User: The target is a four helix bundle protein from Croceivirga radicis.

Target sequence: MSSQAYSNLPVYQKSLALKDLSAAVAHYFAKDYSNYKLSRTASLRDVIANSLITDTSLIIASIENASNATCSASRARNASQINIIIRNLLSYCNGLEKDGVKEREYLNLLRFELKAFRKSFKVWRKSILK

Starting antibody Fv, numbered sequentially along each chain: VH: QVQLQQSDAELVKPGASVKISCKASGYNINRSRLHWVKQKPEQGLEWIGYIYPLLGIKKYNEKFKGKATLTADKSSSTAYMQLNSLTSEDSAVYFCKMSSNQYWGQGTTLTVSS VL: DIVMTQSQKFMSTSLGNRVSVTCKASQNIYTQVAWFQQKPGQSPKTLIYSASNRYSGVPDRFTGSGSGTDFTLTINNVQSEDLAEYFCQQGSMIPLTFGGGTKLEIK

Predicted structure:
């Protein structure tokens, strides 16, 4: 079993693209508050920016963990975590829009990439939970 | 296989500007962060900034704001970095690299000399 | 800014030995660490991303480990071609920052 086999999976490639885009969008809106939780003085945009970065990183880690897992319970737990994060990312897009973000094309691309990721995730989830 | 080909070495005078190119082949740079990194001889690496070409999002290290300007031509998969008001402190090797951290350009040596 | 500290500036070893290059982040960066090798006169080569994942073509003798603030690049069975400088880099927060480097010498 290769710990690197997951790197060719469509879901993994889409997660890398989603992380890249999320980081670019987060860095655009934030005042660079991405330090410790306890040290944040946070607007809504700063909180969402930090969450975009940490949540997309957690997706990647969850795919790696599930791909290396030897038991179905661990695979299911990581898949459930990814599903929760997908909902959170949609909520962050909605939150930015409600907060008056004018850059609709940024949010549209983020939603598009998230939809593409979710499609790949559903296929992959079936393959690891059987 | 992605290759990042940078423009040739430059020898320029103080006060001038230079524009360094980084052309990708085998990969479309539009949906990825493309980074620029500075290295002076016998020194470490400094991150200058990145561009996300599809959205035109740019992020700079504060140290290089006003010094560096990042652009990209989406149709040719080419990124550019312009350095302004050059001084001897700008003499260095400059690298481009993709955010996936596998692909680095070969480096462009800039020498600023009177 | 997140400071990345490589406390050993120089390390010396013999062929076949195991060496560990350490890197400490000034705050939690989870697993957002990459390791680079730079041989004299060359551009950097990425060895490890996400703290422990090797890029294709990187020999198995290179392994990365750690999470949070403490990270290690381990080189098993050191070869003569491993004469290089090794840098860590955090990818968590802007500005992205590099460790100061560790030069590996082979006796």
């Amino acid at each position: 079993m290769s710990s690197q086999a997951y790197s060719n999976l469509p879901v993994y490639q889409k997660s890398l693209a989603l992380k890249d885009l999320s980081a670019a969008v987060a860095h655009y809106f934030a005042k660079d508050y991405s330090n410790y939780k306890l040290s944040r003085t946070a607007s809504l945009r700063d909180v969402i920016a930090n969450s975009l970065i940490t949540d997309t990183s957690l997706i990647i880690a969850s795919i790696e963990n599930a791909s290396n897992a030897t038991c179905s319970a661990s695979r299911a737990r990581n898949a459930s975590q990814i599903n929760i994060i997908i909902r959170n990312l949609l909520s962050y897009c909605n939150g930015l829009e409600k907060d008056g973000v004018k850059e609709r094309e940024y949010l549209n691309l983020l939603r598009f990439e998230l939809k593409a990721f979710r499609k790949s995730f559903k296929v992959w989830r079936k393959s690891i939970l059987k | 296989q992605v290759q990042l080909q940078q423009s040739d070495a430059e020898l320029v005078k103080p006060g001038a500007s230079v524009k360094i190119s980084c052309k990708a082949s085998g990969y479309n740079i539009n949906r990825s962060r493309l980074h620029w990194v500075k290295q002076k001889p016998e020194q470490g690496l400094e991150w200058i900034g990145y561009i996300y070409p599809l959205l035109g999002i740019k992020k700079y290290n504060e140290k290089f704001k006003g010094k560096a300007t990042l652009t990209a031509d989406k149709s040719s998969s080419t990124a550019y970095m312009q350095l302004n008001s050059l001084t001897s402190e700008d003499s260095a090797v400059y690298f481009c690299k993709m955010s996936s951290n596998q692909y680095w350009g070969q480096g462009t040596t800039l020498t600023v000399s009177s | 800014d997140i400071v990345m500290t490589q406390s050993q500036k120089f390390m010396s070893t013999s062929l076949g030995n195991r060496v560990s290059v350490t890197c400490k982040a000034s705050q939690n960066i989870y697993t957002q660490v990459a390791w680079f090798q730079q041989k004299p006169g060359q551009s950097p080569k990425t060895l490890i991303y996400s703290a422990s994942n090797r890029y294709s073509g990187v020999p198995d003798r290179f392994t990365g480990s750690g999470s949070g603030t403490d990270f290690t690049l381990t080189i098993n069975n050191v070869q003569s071609e491993d004469l290089a400088e090794y840098f860590c880099q955090q990818g968590s927060m802007i500005p992205l920052t590099f460790g100061g480097g560790t030069k590996l010498e082979i006796k």

Expert: Every structure and binding outcome here comes from computation rather than experiment.

User: What does heavy-chain S99T do?

Expert: It is a predicted gain. Ser99 in CDR-H3 only grazes target Asp20, whereas threonine packs against it, probably helped by its extra methyl group. Heavy-chain Ser32 loses its hydrogen bond to Asp20, but this mutant becomes the parent.

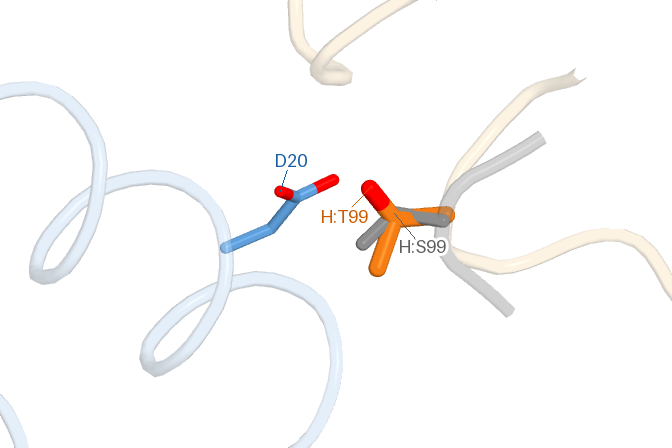
Heavy-chain S99T beside target Asp20, with the old side chain gray, the new one orange and target residues blue. Here and below, any dashes link polar atoms that lie close in one sampled model; the description keeps to bonds found in a majority of the models.

User: What about heavy-chain R31Y?

Expert: The mutant is expected to be a much weaker binder, so the parent stays. Arg31 in CDR-H1 forms a salt bridge with target Glu113. Uncharged tyrosine cannot replace that pairing and merely brushes target Asp20 as the pose shifts.

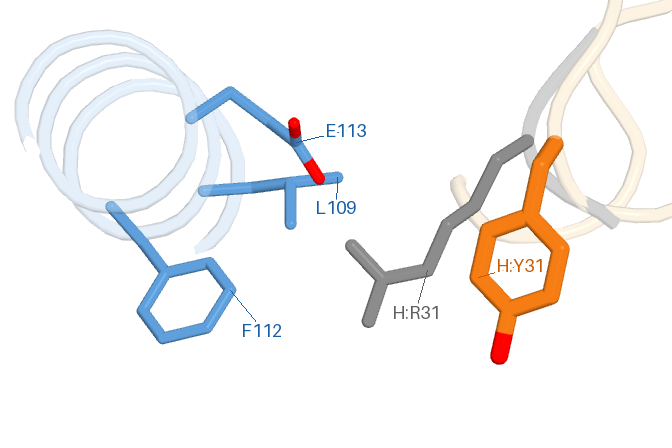
Heavy-chain R31Y near target Leu109, Phe112 and Glu113.

User: And heavy-chain Y52M and K59G with light-chain S50N?

Expert: The predicted loss is large, and the swaps are dropped. In CDR-H2, Tyr52 rests on target Leu21 and Ala24, while Lys59 packs against target His27 and hydrogen-bonds to its backbone. Ser50 hardly reaches target Lys19. The mutant has no reliable pose, but losing the ring and the lysine side chain could both matter.

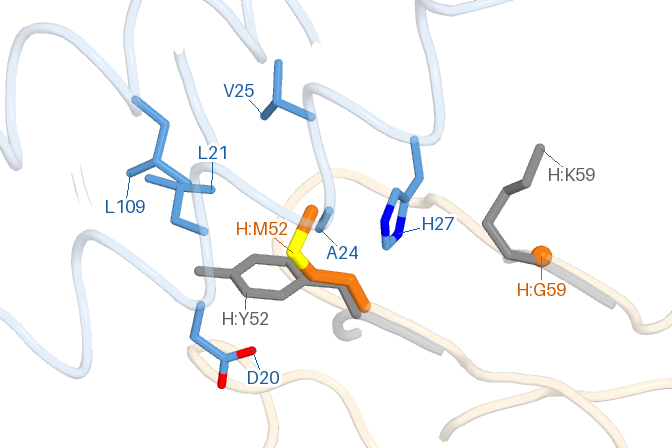
Heavy-chain Y52M and K59G on the parent's pose, near target Leu21, Ala24 and His27.

User: How does heavy-chain R31Y fare alongside Y50M?

Expert: This pair is far inferior by the score and is discarded. Besides the arginine's salt bridge, it removes Tyr50, which packs on target Ala24 and His27 and hydrogen-bonds to the latter. No dependable pose emerges, and R31Y is damaging alone, so methionine's share is unknown.

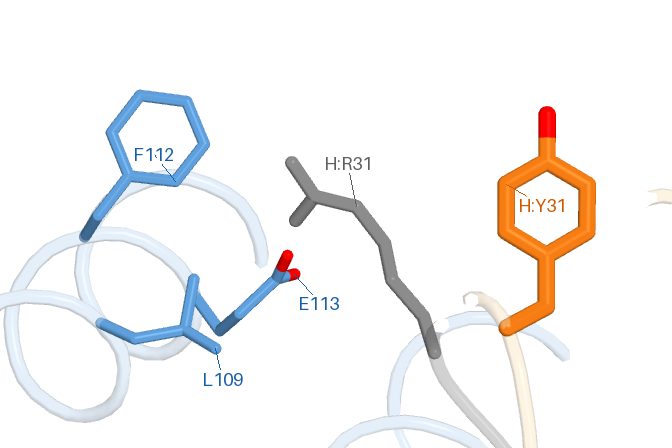
Heavy-chain R31Y on the parent's pose, near target Leu109 and Glu113.

User: What happens with light-chain R54K?

Expert: The predicted effect is neutral, and the parent is unchanged. Both positively charged side chains only skim target Gln4 from CDR-L2, so little seems to be at stake.

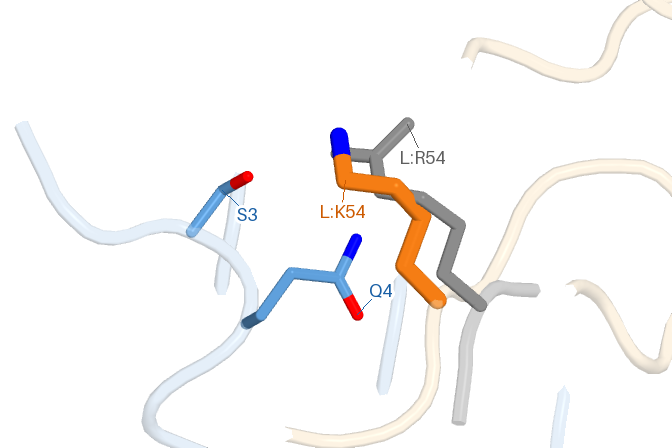
Light-chain R54K near target Ser3 and Gln4.

User: What about heavy-chain S32T, Y50F and Y52A?

Expert: The mutant is predicted to bind much worse and is set aside. Ser32 has little contact with target Asp20. Phenylalanine lacks Tyr50's hydrogen-bonding hydroxyl, and alanine lacks the ring that covers target Leu21 and Ala24. Without a trustworthy pose or separate swaps, either explanation remains an inference.

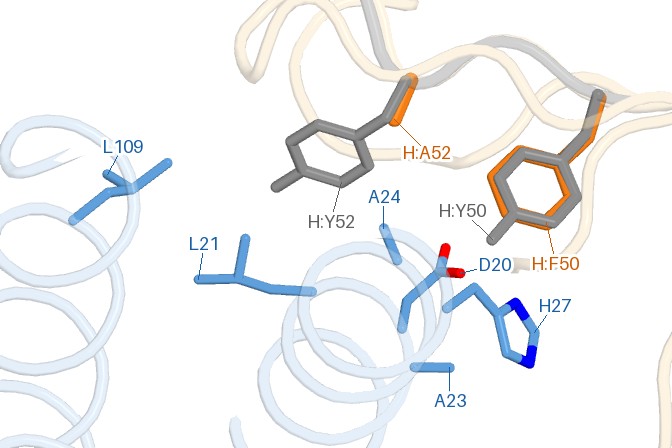
Heavy-chain Y50F and Y52A on the parent's pose, near target Leu21, Ala24 and His27.

User: And heavy-chain L54Y, L55R and K59R?

Expert: The predicted effect is strongly negative, so none is kept. Both leucines pack against target Leu109, and Leu55 also meets target Glu105 and Tyr106. The mutant cannot be placed confidently. Added bulk and charge may suit this largely nonpolar patch poorly, and Arg59 may not reproduce lysine's fit at target His27.

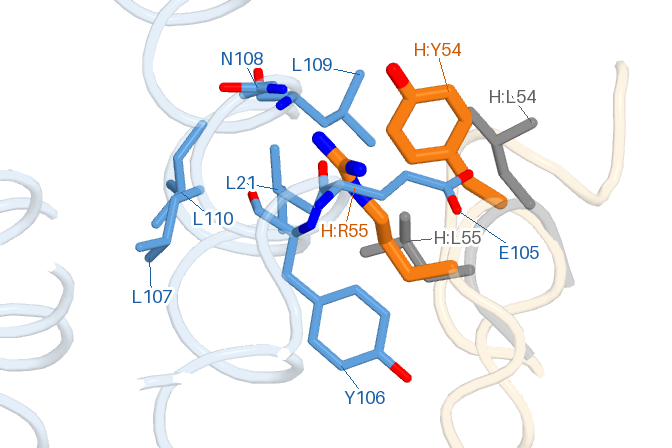
Heavy-chain L54Y and L55R on the parent's pose, near target Glu105, Tyr106 and Leu109.

User: What does heavy-chain Y52S do with light-chain I94F?

Expert: They bring a large predicted loss and are dropped. Serine is probably too small to cover target Leu21 and Ala24, while phenylalanine may crowd target His27, where Ile94 packs. The pose is too uncertain to tell.

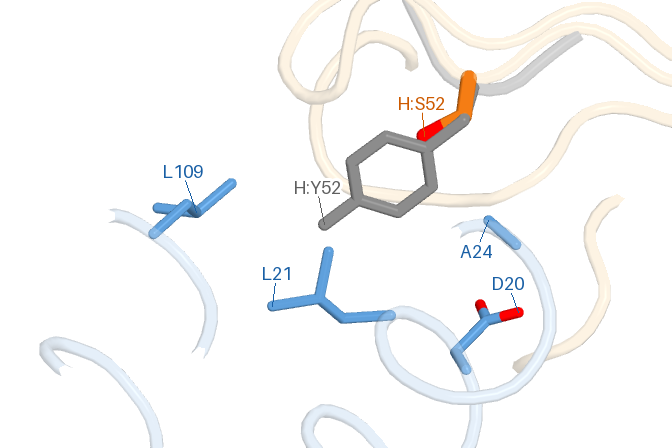
Heavy-chain Y52S on the parent's pose, near target Leu21 and Ala24.

User: How about heavy-chain R31N and R33P?

Expert: A far weaker binder is expected, and the parent stands. The swaps remove the charges pairing with target Glu113 and Asp20. Arg33 also packs on target Asp20, Ala23 and Ala24 and makes a backbone hydrogen bond to Asp20. Proline could distort the loop too, though no reliable pose is available to show it.

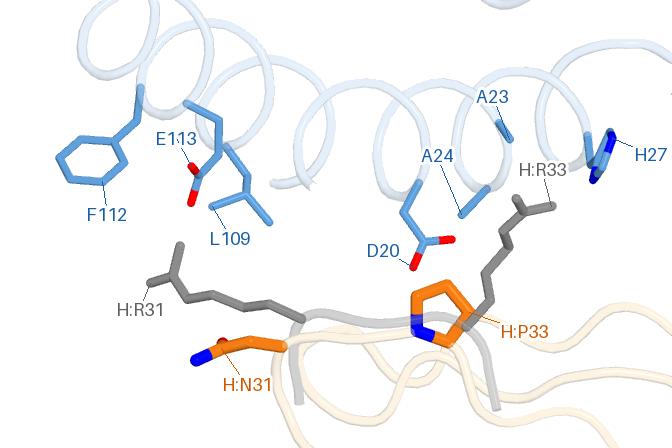
Heavy-chain R31N and R33P on the parent's pose, near target Asp20 and Glu113.

User: And heavy-chain S32A with light-chain S92D and M93S?

Expert: This mutant is superior by the score and becomes the parent. In CDR-L3, Ser92 makes a backbone hydrogen bond to target Tyr33. Asp92 instead makes one to target His27, forms a salt bridge with target Lys19 and packs on target Ile53. Ser93 gives up methionine's packing on target Ser34, and Ala32, like serine, scarcely meets target Asp20. Position 92 is a plausible source of the gain, but is not isolated.

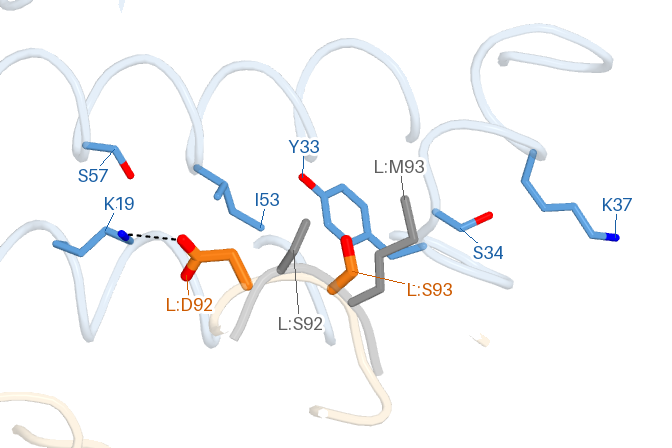
Light-chain S92D and M93S near target Lys19, Tyr33, Ser34 and Ile53.

User: What about light-chain D92L and S93K?

Expert: The predicted effect is positive, making this the new parent. Leu92 forfeits the salt bridge but keeps the backbone bond and packs on target Asn50 as well as Ile53, suggesting that a nonpolar side chain fits here. Lys93 hydrogen-bonds to Asn50, where serine has no lasting contact.

The pose also shifts. Light-chain Gln32 gains packing on Ile53 and a hydrogen bond to target Ser57, and light-chain Tyr49 settles against target Ile60. Heavy-chain Leu55 and Ile57 lose contact with target Glu105 and Val25, respectively. Neither swap can take sole credit.

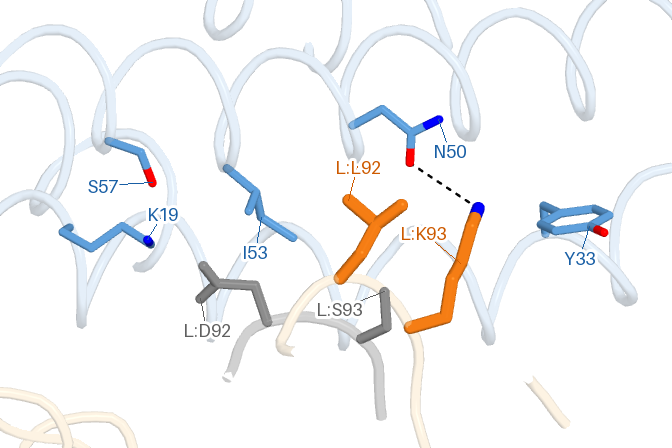
Light-chain D92L and S93K near target Lys19, Asn50 and Ile53.

User: How do light-chain Y30T and L96P fare?

Expert: They are predicted to bind far worse and are not kept. Tyr30 in CDR-L1 lies against target Thr54, and Leu96 grazes target His27, but neither replacement holds a contact. As the pose moves, heavy-chain Ser100 leaves target Leu16, and light-chain Gln32 leaves target Lys19 and Ile53. The missing ring or a proline-altered loop could be responsible.

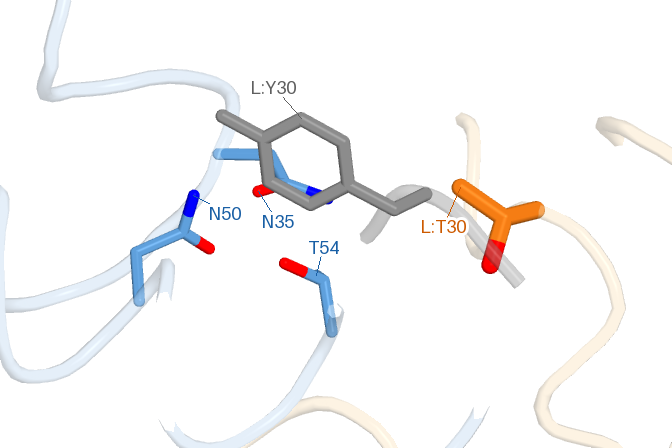
Light-chain Y30T near target Asn50 and Thr54.

User: And heavy-chain T99S with light-chain K93M?

Expert: Predicted binding is about level, so the parent stays. Thr99's hydrogen bond to target Asp20 and Lys93's to target Asn50 disappear. Met93 instead packs on target Tyr33 and Tyr36, and light-chain Ile2 also reaches Tyr33. Target Asp32 gains a salt bridge with heavy-chain Lys59 and packing from light-chain Ile94. These additions may offset the losses.

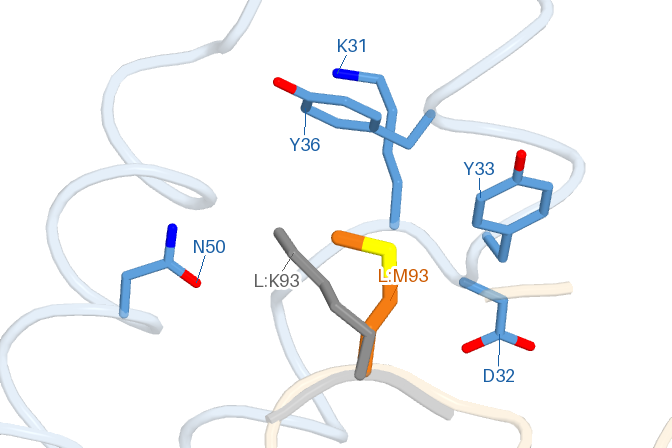
Light-chain K93M near target Tyr33, Tyr36 and Asn50.

User: What does heavy-chain R33L do with light-chain G91E?

Expert: The score is essentially unchanged, and so is the parent. Leu33 loses the salt bridge to target Asp20 but still packs there and makes a backbone hydrogen bond, while Glu91 only brushes target Ile53. Elsewhere, contacts are traded: light-chain Tyr49, for example, switches its hydrogen bond from target Tyr12 to Glu64. Arg33's charge seems dispensable in this combination.

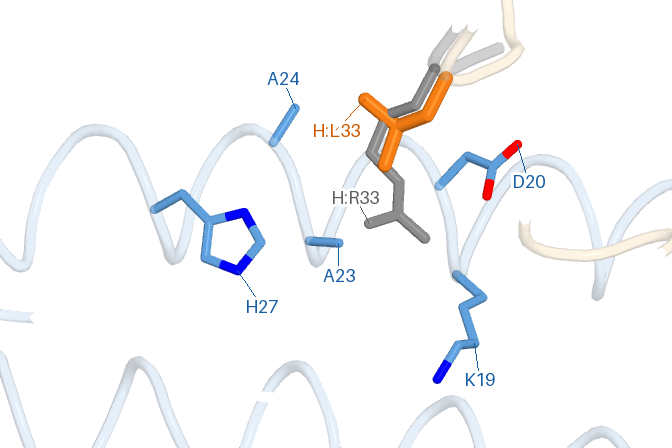
Heavy-chain R33L near target Asp20 and Ala23.

User: What about heavy-chain Y52R with light-chain S50Q and S56L?

Expert: The mutant is much inferior by the score, has no dependable pose and is discarded. Arginine may be a poor substitute for the ring lying across target Asp20, Leu21 and Ala24. Ser50 makes only glancing contacts, but Ser56 hydrogen-bonds to target Gln4, which leucine's side chain cannot do.

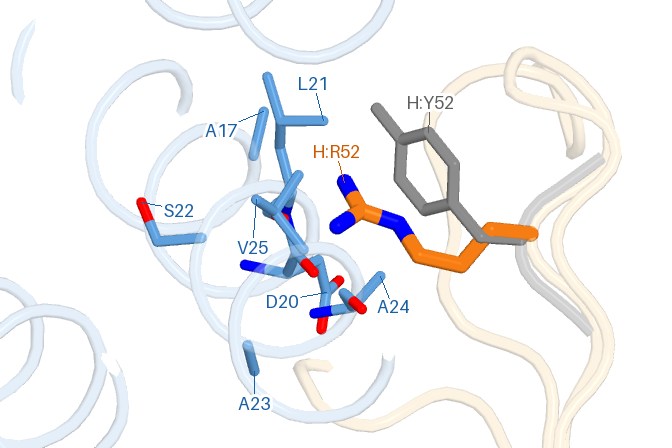
Heavy-chain Y52R on the parent's pose, near target Asp20, Leu21 and Ala24.

User: And heavy-chain L55F?

Expert: This single swap gives a large predicted loss, so leucine stays. Leu55 packs against target Tyr106 and Leu109. Phenylalanine is also hydrophobic, yet yields no convincing pose, which suggests that shape matters here.

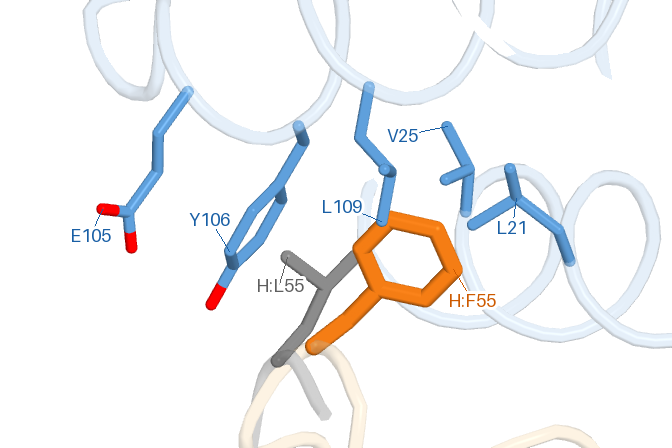
Heavy-chain L55F on the parent's pose, near target Tyr106 and Leu109.

User: Which design is best overall?

Expert: The best carries heavy-chain S32A and S99T with light-chain S92L and M93K. It has a confidently modelled interface and is predicted to bind far better than the start.

Final sequence: VH: QVQLQQSDAELVKPGASVKISCKASGYNINRARLHWVKQKPEQGLEWIGYIYPLLGIKKYNEKFKGKATLTADKSSSTAYMQLNSLTSEDSAVYFCKMTSNQYWGQGTTLTVSS VL: DIVMTQSQKFMSTSLGNRVSVTCKASQNIYTQVAWFQQKPGQSPKTLIYSASNRYSGVPDRFTGSGSGTDFTLTINNVQSEDLAEYFCQQGLKIPLTFGGGTKLEIK

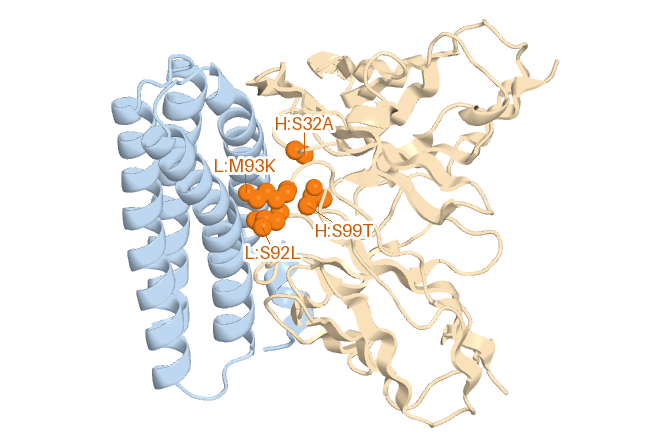
The final complex, with the target pale blue, the binder pale orange and side chains that differ from the start as orange spheres.

User: What does this target want from a binder?

Expert: In the heavy chain, the predictions favor a positive charge at 31 for target Glu113, leucines at 54 and 55 against target Leu109, and threonine at 99 beside target Asp20. Tyr50, Tyr52, Ile57 and Lys59 cover the helix face around target Ala24 and His27, although none is changed alone.

In the light chain, they favor Tyr30 on target Thr54, polar Gln32 near target Lys19 and Ser57, and nonpolar Leu92 against target Ile53, paired with Lys93 bonding to target Asn50. Light-chain 54 and 93 and heavy-chain 33 show some tolerance, the latter two alongside other swaps.

The predictions argue most directly against tyrosine at heavy-chain 31 and phenylalanine at heavy-chain 55. Combinations that replace heavy-chain Tyr50 or Tyr52, or put proline in CDR-H1 or CDR-L3, also look best avoided.